# A nanobody against a bacterial HicB family protein

The target was a bacterial HicB family protein, possibly a single domain of it. Every structure and outcome below was predicted by a model, and none was tested in the laboratory.

Target sequence: MKFNVTLDRDEDGAWIVECPSIPGCVSQGQTKEEALENIKDAIAACLQVRAERGLPLTIETHQVEVVA

Starting nanobody: QVQLVESGGGSVQAGGSLRLSCAASGSTISDYTMAWFRQAPGKGREGVAVIFGRSGYADAVKGRFTISQDNAKNTLYLQMNSLKPEDTAMYYCAASERHFPGGGIGGTSLINYWGQGTQVTVSS

Predicted starting complex, target first:
């Protein structure tokens, strides 16, 4: 499965990766590459918990156009 | 809105074992990523173990420490075996509203709630 993720840096310069289609799913790392590797484990754990609770594995995400 | 109280710290000789407990109230711990952090004198807090569906550990404690939780008792545990003098630290129970059970347990920026800590001292 493939997931879209967002990358940002926190106030200490650590990389923070979030998976928007999975509520609360996040990872961090000292490099971009480390944080991207770490999100895979977070995704796997979140999917396992959601399956065990009988929840949909992901929530809906959509693209919208904004005139800016 | 979750309160965390650690217990079970103490002094042991190297090679010994301790089991830390963290009693939680105000919220159900299964809804959080629960973690143990530690802080040696003059150092920052470092992640030790994390659990949300799966467990993750810092390299320094893999194979020696086990994180677990009892949802019926709303309690988090850390079983610490084969303790070393370098494990001497204040140990903190932590909870996050974000979910990161594997890698990335080293930083504190994702933690929302902390306990007061319990001291672990390992003598040679």
């Amino acid at each position: 499965m493939k997931f879209n993720v967002t990358l940002d840096r926190d106030e200490d310069g650590a990389w923070i990766v979030e998976c928007p289609s999975i509520p609360g799913c996040v990872s961090q790392g000292q490099t971009k590459e480390e944080a991207l590797e770490n999100i895979k484990d977070a995704i796997a754990a979140c999917l396992q918990v959601r399956a065990e609770r009988g929840l949909p594995l992901t929530i809906e995400t959509h693209q919208v156009e904004v005139v800016a | 809105q979750v309160q965390l109280v650690e217990s079970g710290g103490g002094s042991v000789q190297a090679g010994g074992s301790l089991r830390l407990s963290c009693a939680a109230s105000g919220s159900t711990i299964s809804d959080y990523t629960m973690a143990w952090f530690r802080q040696a004198p003059g150092k920052g807090r470092e992640g030790v173990a994390v659990i949300f569906g799966r467990s993750g550990y810092a390299d320094a404690v893999k194979g020696r420490f086990t994180i677990s939780q009892d949802n019926a008792k709303n309690t988090l545990y850390l079983q610490m075996n084969s303790l070393k003098p370098e494990d001497t630290a204040m140990y903190y129970c932590a909870a996050s509203e974000r979910h990161f059970p594997g890698g990335g347990i080293g930083g504190t920026s994702l933690i929302n709630y902390w306990g007061q800590g319990t001291q672990v001292t390992v003598s040679s």

Residues are numbered sequentially along each chain, without an antibody numbering scheme. The starting design engaged the target with all three binding loops. In CDR1, Ser30 hydrogen-bonded to target Arg53 and Asp31 formed a salt bridge with it. In CDR2, Phe52, Gly53 and Arg54 lay along the target's helical surface from Asp41 to Val49. In CDR3, His99 paired its backbone with target Gly24 and Val26, while Arg98, Phe100 and Leu110 gathered around that same valine, which sat in a strand. Each round edited the current lead, initially this design, and edits were kept only where stated.

1. The edits p.His99Ser + p.Phe100Val changed CDR3, where the histidine had rested against target Gly24 and Cys46 and the phenylalanine against Val26. Computed binding went down sharply. No reliable pose emerged, though replacing both rings with smaller side chains plausibly removed needed packing.

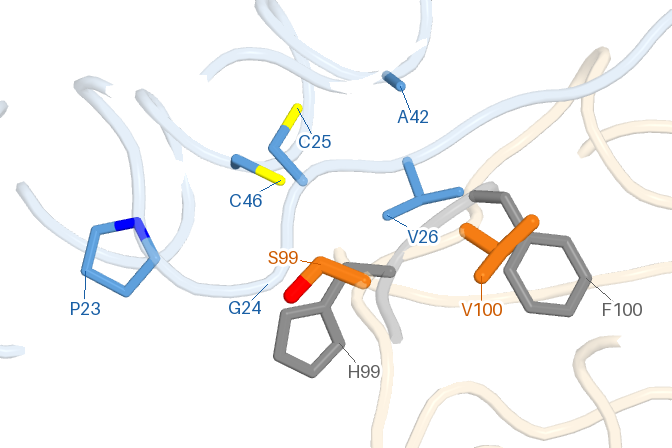
The edits p.His99Ser + p.Phe100Val near target Gly24, Val26 and Cys46, with old side chains gray, new ones orange and target residues blue. Each close-up shows one of several predicted models, with close polar atoms joined by dashes; a bond that most other predictions lack is treated as absent in the text.

2. In p.Arg54Ile + p.Arg98Lys, the replaced arginines had formed salt bridges with target Asp41 and Glu18, respectively. The variant ranked about level with the current lead. Both bridges disappeared, but Ile54 retained the contact with target Ala45 and Lys98 that with Val26, suggesting that these charge pairs contributed little overall.

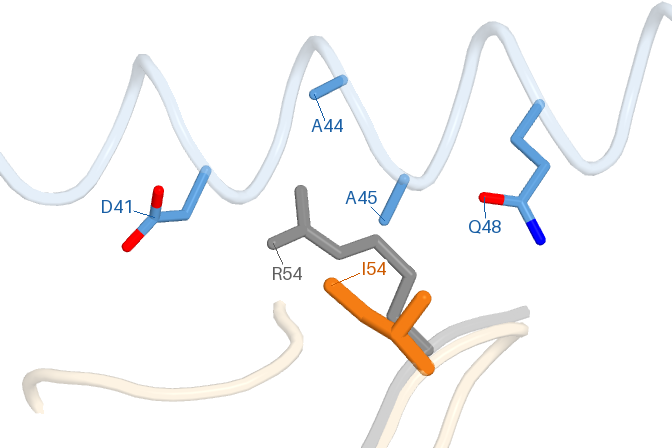
The edit p.Arg54Ile beside target Asp41, Ala44, Ala45 and Gln48.

3. This round combined p.Gly56Ala + p.Ser109Arg + p.Leu110Phe. Binder Gly56 had no lasting contact, Ser109 had hydrogen-bonded to target Asp10, and Leu110 had touched target Val26 and Gln28. The combination was predicted to boost binding and became the current lead. Arg109 formed a salt bridge with target Asp10, lay against Ile16 and hydrogen-bonded to Gln28, while Phe110 spread across target Ile16, Val26, Ser27 and Gln28. Binder Ala56 stayed out of contact, Arg54 lost its bridge to target Asp41, and Gly107 its bond to target Gln28. Fuller coverage of the strands probably outweighed those losses, although no edit was tested alone.

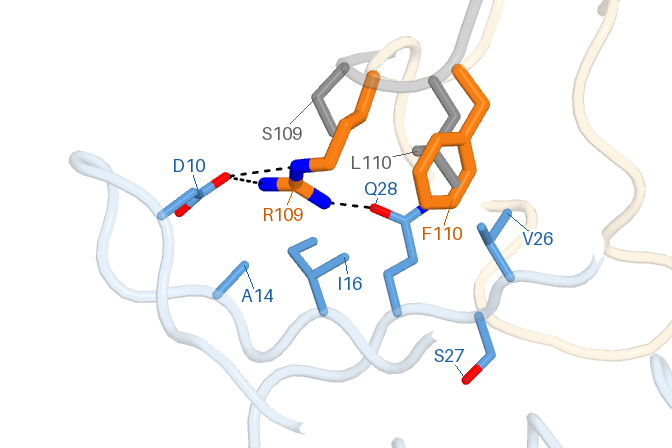
The edits p.Ser109Arg + p.Leu110Phe with target Asp10, Ile16, Val26 and Gln28.

4. Before p.Gly53Phe + p.Arg98Thr, the glycine backbone had bonded to target Gln48, and the arginine had engaged target Glu18 and Val26. The result was a far poorer predicted binder. Its placement was uncertain, but a bulky ring may have crowded CDR2, or the short threonine may have left target Val26 less covered.

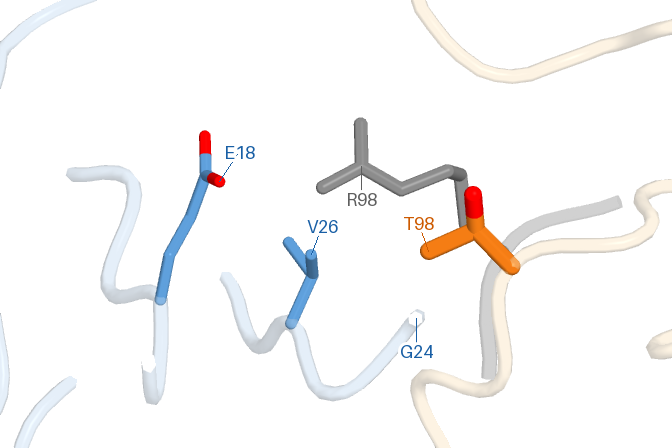
The edit p.Arg98Thr near target Glu18, Gly24 and Val26.

5. The set p.Gly53Pro + p.Arg54Gly + p.Phe110Leu altered both CDR2 partners of target Gln48, the arginine also touching Ala44 and Ala45, along with the ring over the strands. It was predicted to destabilize the complex severely, and no dependable pose was found. Since leucine had been workable at position 110 in the starting design, suspicion fell partly on CDR2, where proline would restrict the backbone and remove its amide hydrogen.

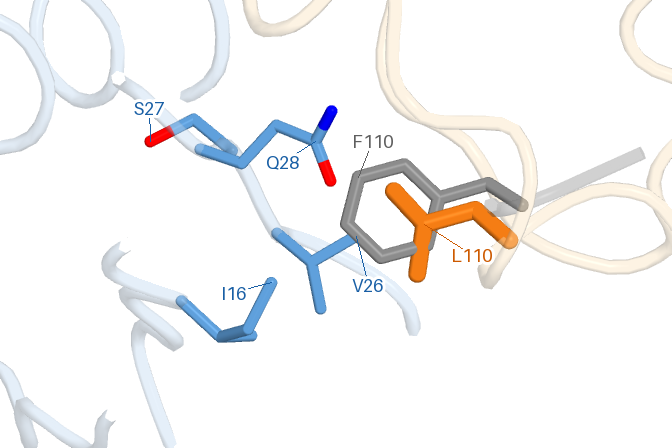
The edit p.Phe110Leu beside target Ile16, Val26, Ser27 and Gln28.

6. With p.Arg54Tyr + p.Phe100His + p.Phe110Trp, new rings replaced the arginine on the target helix and the phenylalanines around target Val26. The variant ranked far lower. Its contacts could not be assigned, so excess polarity at position 100 or excess bulk at 54 or 110 remained conjectures.

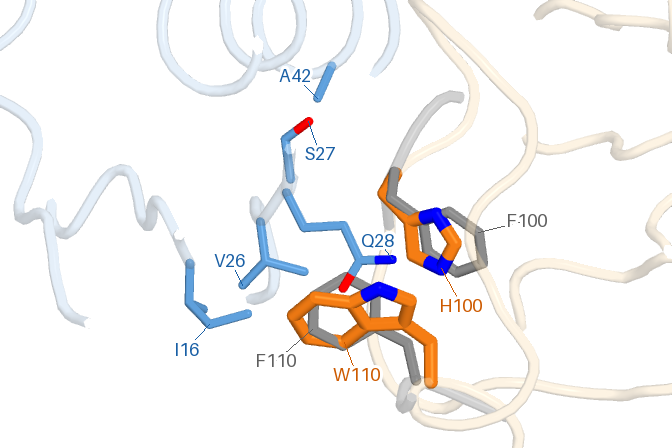
The edits p.Phe100His + p.Phe110Trp with target Ile16, Val26, Gln28 and Ala42.

7. The pair p.Gly103Asn + p.Gly104His added side chains where Gly103 had grazed target Gln28 and Asn38 and the Gly104 backbone had bonded to Gln28. Computed binding was essentially unchanged. The Asn103 backbone bonded to target Asp41, and His104 leaned on target Asn38 in place of the earlier bond, apparently an even exchange.

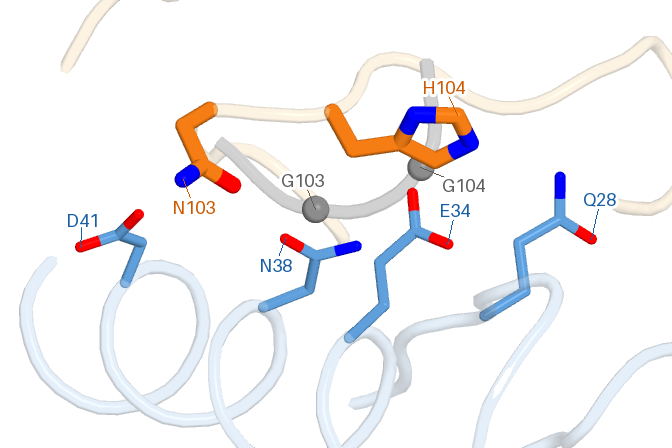
The edits p.Gly103Asn + p.Gly104His near target Gln28, Asn38 and Asp41.

8. The edits p.Gly53Glu + p.Phe110Asp put acids at positions that had bonded to target Gln48 and covered target Ile16 and Val26. They were predicted to diminish binding greatly. The model settled on no trustworthy arrangement; the cost of burying a carboxylate against nonpolar side chains was one likely contributor.

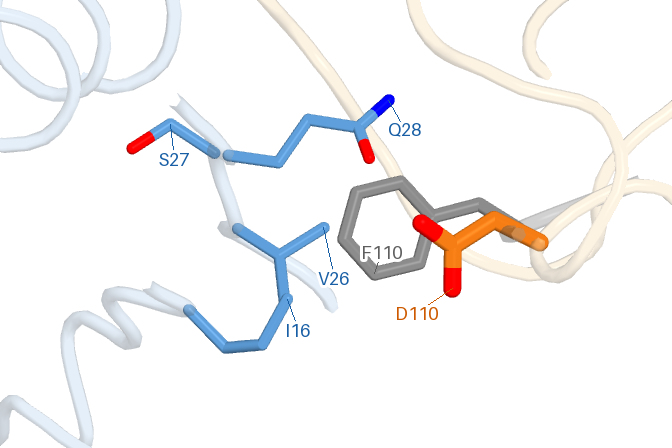
The edit p.Phe110Asp, laid onto the earlier design's pose, with target Ile16, Val26, Ser27 and Gln28.

9. In p.Gly53Leu + p.Phe100Leu + p.Phe110Val, aliphatic residues replaced the glycine at target Gln48 and the rings at target Val26. Computed binding went down steeply, leaving the pose unresolved. Hydrophobic character alone seemed insufficient, although the lost rings could not be separated from the lost glycine.

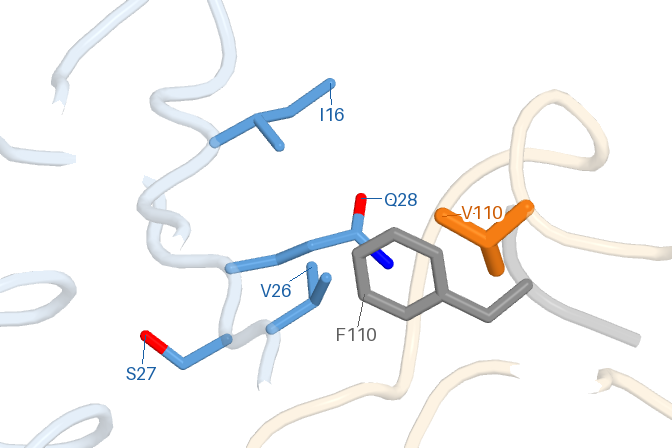
The edit p.Phe110Val near target Ile16, Val26, Ser27 and Gln28.

10. The pair p.Asp31Trp + p.Phe100Met changed the salt-bridge partner of target Arg53 and a ring touching target Val26. This design ranked far below the current lead. No credible pose was available to explain why, but tryptophan could not supply the negative charge, and flexible methionine may have imitated the flat ring poorly.

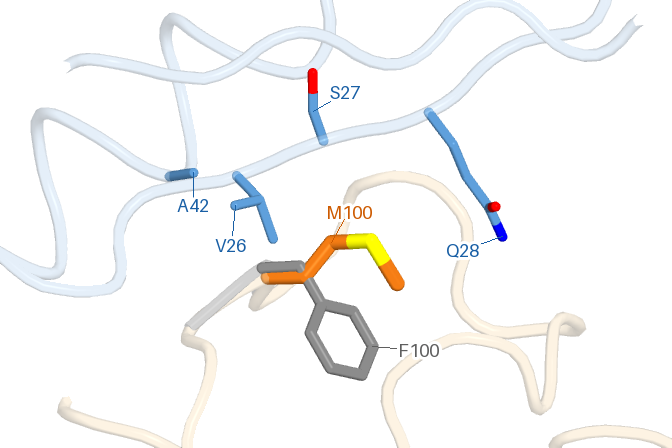
The edit p.Phe100Met beside target Val26, Ser27, Gln28 and Ala42.

11. This round made p.Gly103Arg + p.Phe110Tyr, at the glycine skimming target Gln28 and Asn38 and the ring spanning the strands. Predicted binding held roughly steady. Arg103 gained salt bridges and hydrogen bonds with target Glu37 and Asp41. Tyr110 bonded to the backbone of target Ser27 but packed only against Val26. New polar contacts may have balanced lost packing, or each edit may have mattered little.

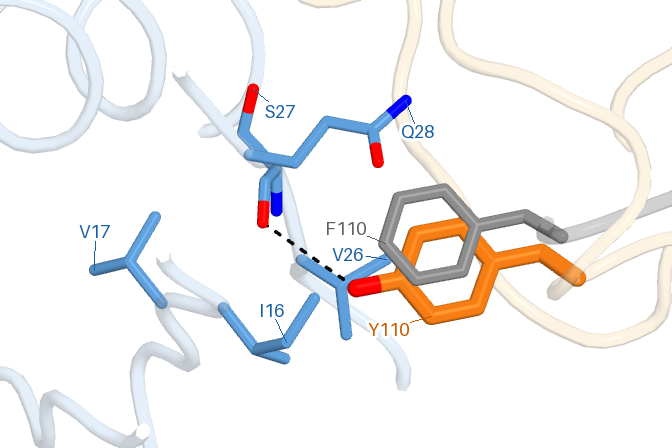
The edit p.Phe110Tyr with target Ile16, Val26, Ser27 and Gln28.

12. Before p.His99Phe + p.Phe100Ile + p.Gly102Asp, the histidine had paired with the backbone of target Gly24 and Val26, the phenylalanine had touched Val26, and the glycine had brushed Asn38 and Asp41. The edits were predicted to destabilize the complex strongly. Phe99 and Ile100 preserved the packing partners, but the backbone bond to target Val26 vanished, and Asp102 only grazed target Asn38. Binder Gly104 also lost its bond to target Gln28, and Phe110 its contact with target Ser27, suggesting that CDR3 had shifted.

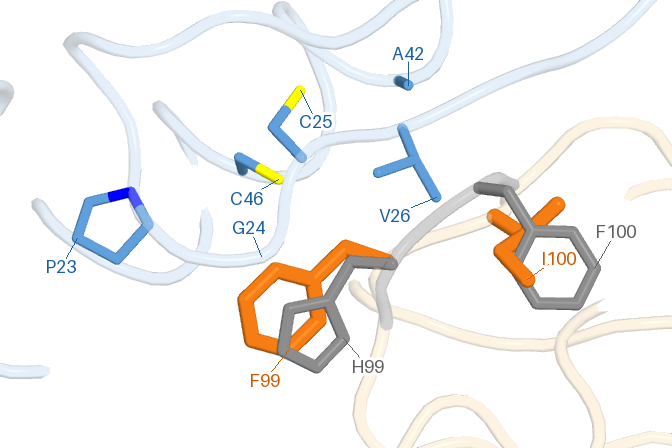
The edits p.His99Phe + p.Phe100Ile near target Gly24, Val26 and Cys46.

13. The edits p.Pro101Leu + p.Asn112Asp replaced a proline resting on target Ala45 and an asparagine with no regular partner. The variant was a better predicted binder and became the current lead. Leu101 reached target Asp41 as well as Ala45, the binder's Gly103 backbone bonded to target Asn38, and Asp112 made no lasting contact. Leucine probably fitted the helix more fully, though an indirect contribution from Asp112 remained possible.

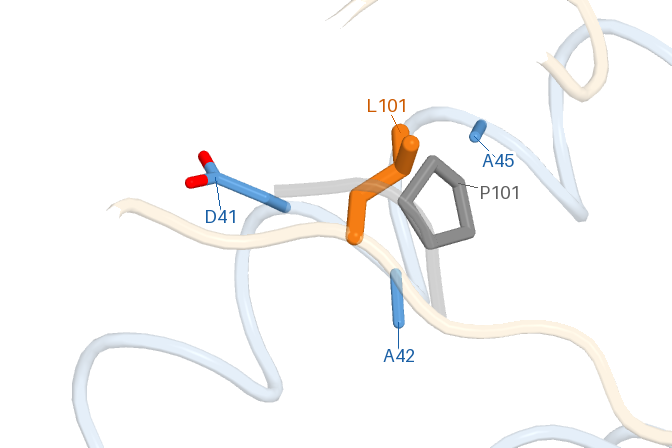
The edit p.Pro101Leu beside target Asp41, Ala42 and Ala45.

14. In p.Phe52Val + p.His99Met, both original rings had pressed on target Cys46, with Phe52 also covering target Val49. Computed binding went down markedly. Met99 kept the backbone pairing and touched target Cys46 and Val49, but no longer packed against Gly24. Val52 scarcely reached the helix, and binder Arg54 lost contact with target Ala45. Backbone pairing apparently could not compensate for thinner packing.

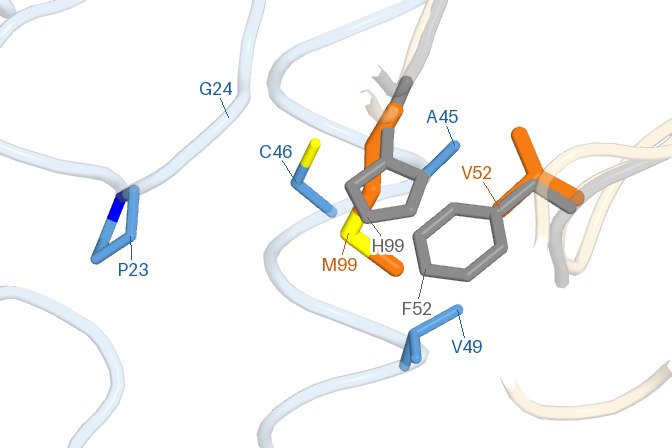
The edits p.Phe52Val + p.His99Met with target Gly24, Ala45, Cys46 and Val49.

15. The pair p.Gly104Ile + p.Ile105Val changed a glycine that by then only brushed target Asn38 and an isoleucine without a steady partner. The variant ranked higher and became the current lead. Neither new residue held a target contact, while the binder's Gly103 backbone bond moved from target Asn38 to Gln28. The contacts did not explain the gain; a change in the loop's preferred shape was one possibility.

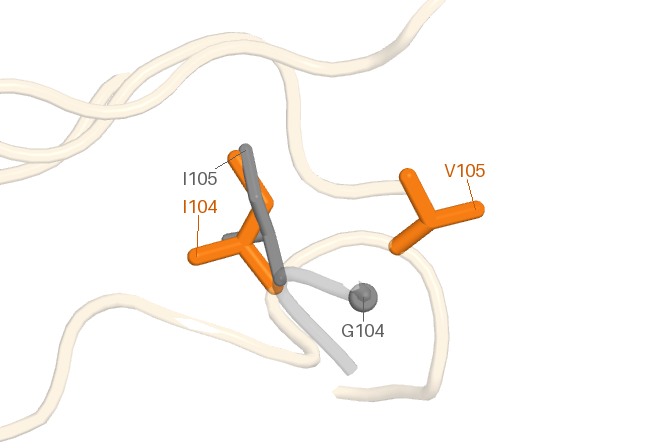
The edits p.Gly104Ile + p.Ile105Val, with the old binder laid onto the new pose and no target residue near enough to draw.

16. The set p.Arg98His + p.His99Gly + p.Arg109Phe replaced residues touching, respectively, target Val26; Gly24, Val26 and Cys46; and Asp10, Ile16 and Gln28. It was predicted to diminish binding substantially. His98 lay against target Gly24 and Val26, while Gly99 retained only the backbone pairing. Phe109 touched target Asp10 and Ile16 without the salt bridge, and target Gln28 lost its bonds to binder positions 109 and 103. Lost packing and lost polar contacts probably both contributed.

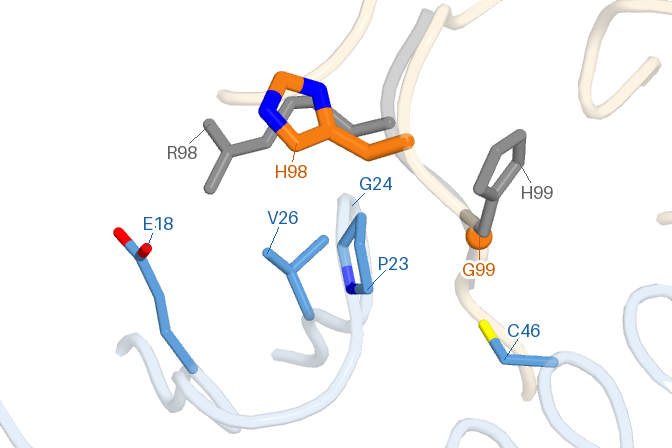
The edits p.Arg98His + p.His99Gly near target Glu18, Gly24, Val26 and Cys46.

17. The edits p.Phe52Met + p.Arg109Ser + p.Phe110Leu replaced the ring on target Cys46 and Val49 and returned the pair covering target Asp10, Ile16 and Val26 to Gln28 to their starting identities. The design ranked much lower. Met52 touched target Ala45 and Cys46, Ser109 only hydrogen-bonded to target Asp10, and Leu110 reached only target Val26. Binder Gly53 and Leu101 also lost their contacts with target Gln48 and Asp41, consistent with a poorer fit on both helix and strands.

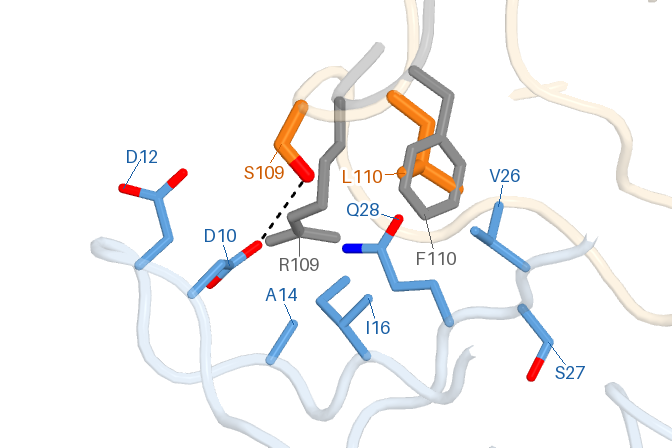
The edits p.Arg109Ser + p.Phe110Leu with target Asp10, Ile16, Val26 and Gln28.

The best design came from round 15 and ranked far higher than the start. It carried p.Gly56Ala + p.Pro101Leu + p.Gly104Ile + p.Ile105Val + p.Ser109Arg + p.Leu110Phe + p.Asn112Asp, and its interface was predicted with confidence.

Final nanobody: QVQLVESGGGSVQAGGSLRLSCAASGSTISDYTMAWFRQAPGKGREGVAVIFGRSAYADAVKGRFTISQDNAKNTLYLQMNSLKPEDTAMYYCAASERHFLGGIVGGTRFIDYWGQGTQVTVSS

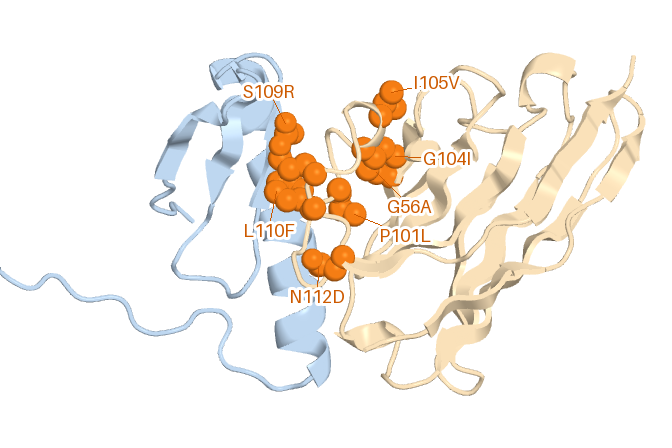
The whole final complex, with the target pale blue, the binder pale orange and side chains that differ from the start as orange spheres.

The predictions favored a binder that covered the target's strands and helix together. On the strands, they favored binder Arg109, long and positive enough to pair with target Asp10 while reaching Ile16 and Gln28, and a flat ring at 110, where tyrosine was also tolerated in one combination. Binder His99 supplied backbone pairing and packing, with Arg98 and Phe100 beside it on target Val26. On the helical surface, the preferred arrangement had aromatic Phe52, aliphatic Leu101 and Gly53 bonding through its backbone, with Ser30 and acidic Asp31 at target Arg53.

Binder positions 103 and 104 accepted varied side chains, and added salt bridges at 103 brought no net predicted gain in the pair tested. The predictions disfavored combinations that replaced Phe52, Gly53, His99 or Phe100, removed Arg109, or put a nonaromatic residue in place of Phe110. Because every round changed several residues, these preferences applied most firmly to the combinations themselves.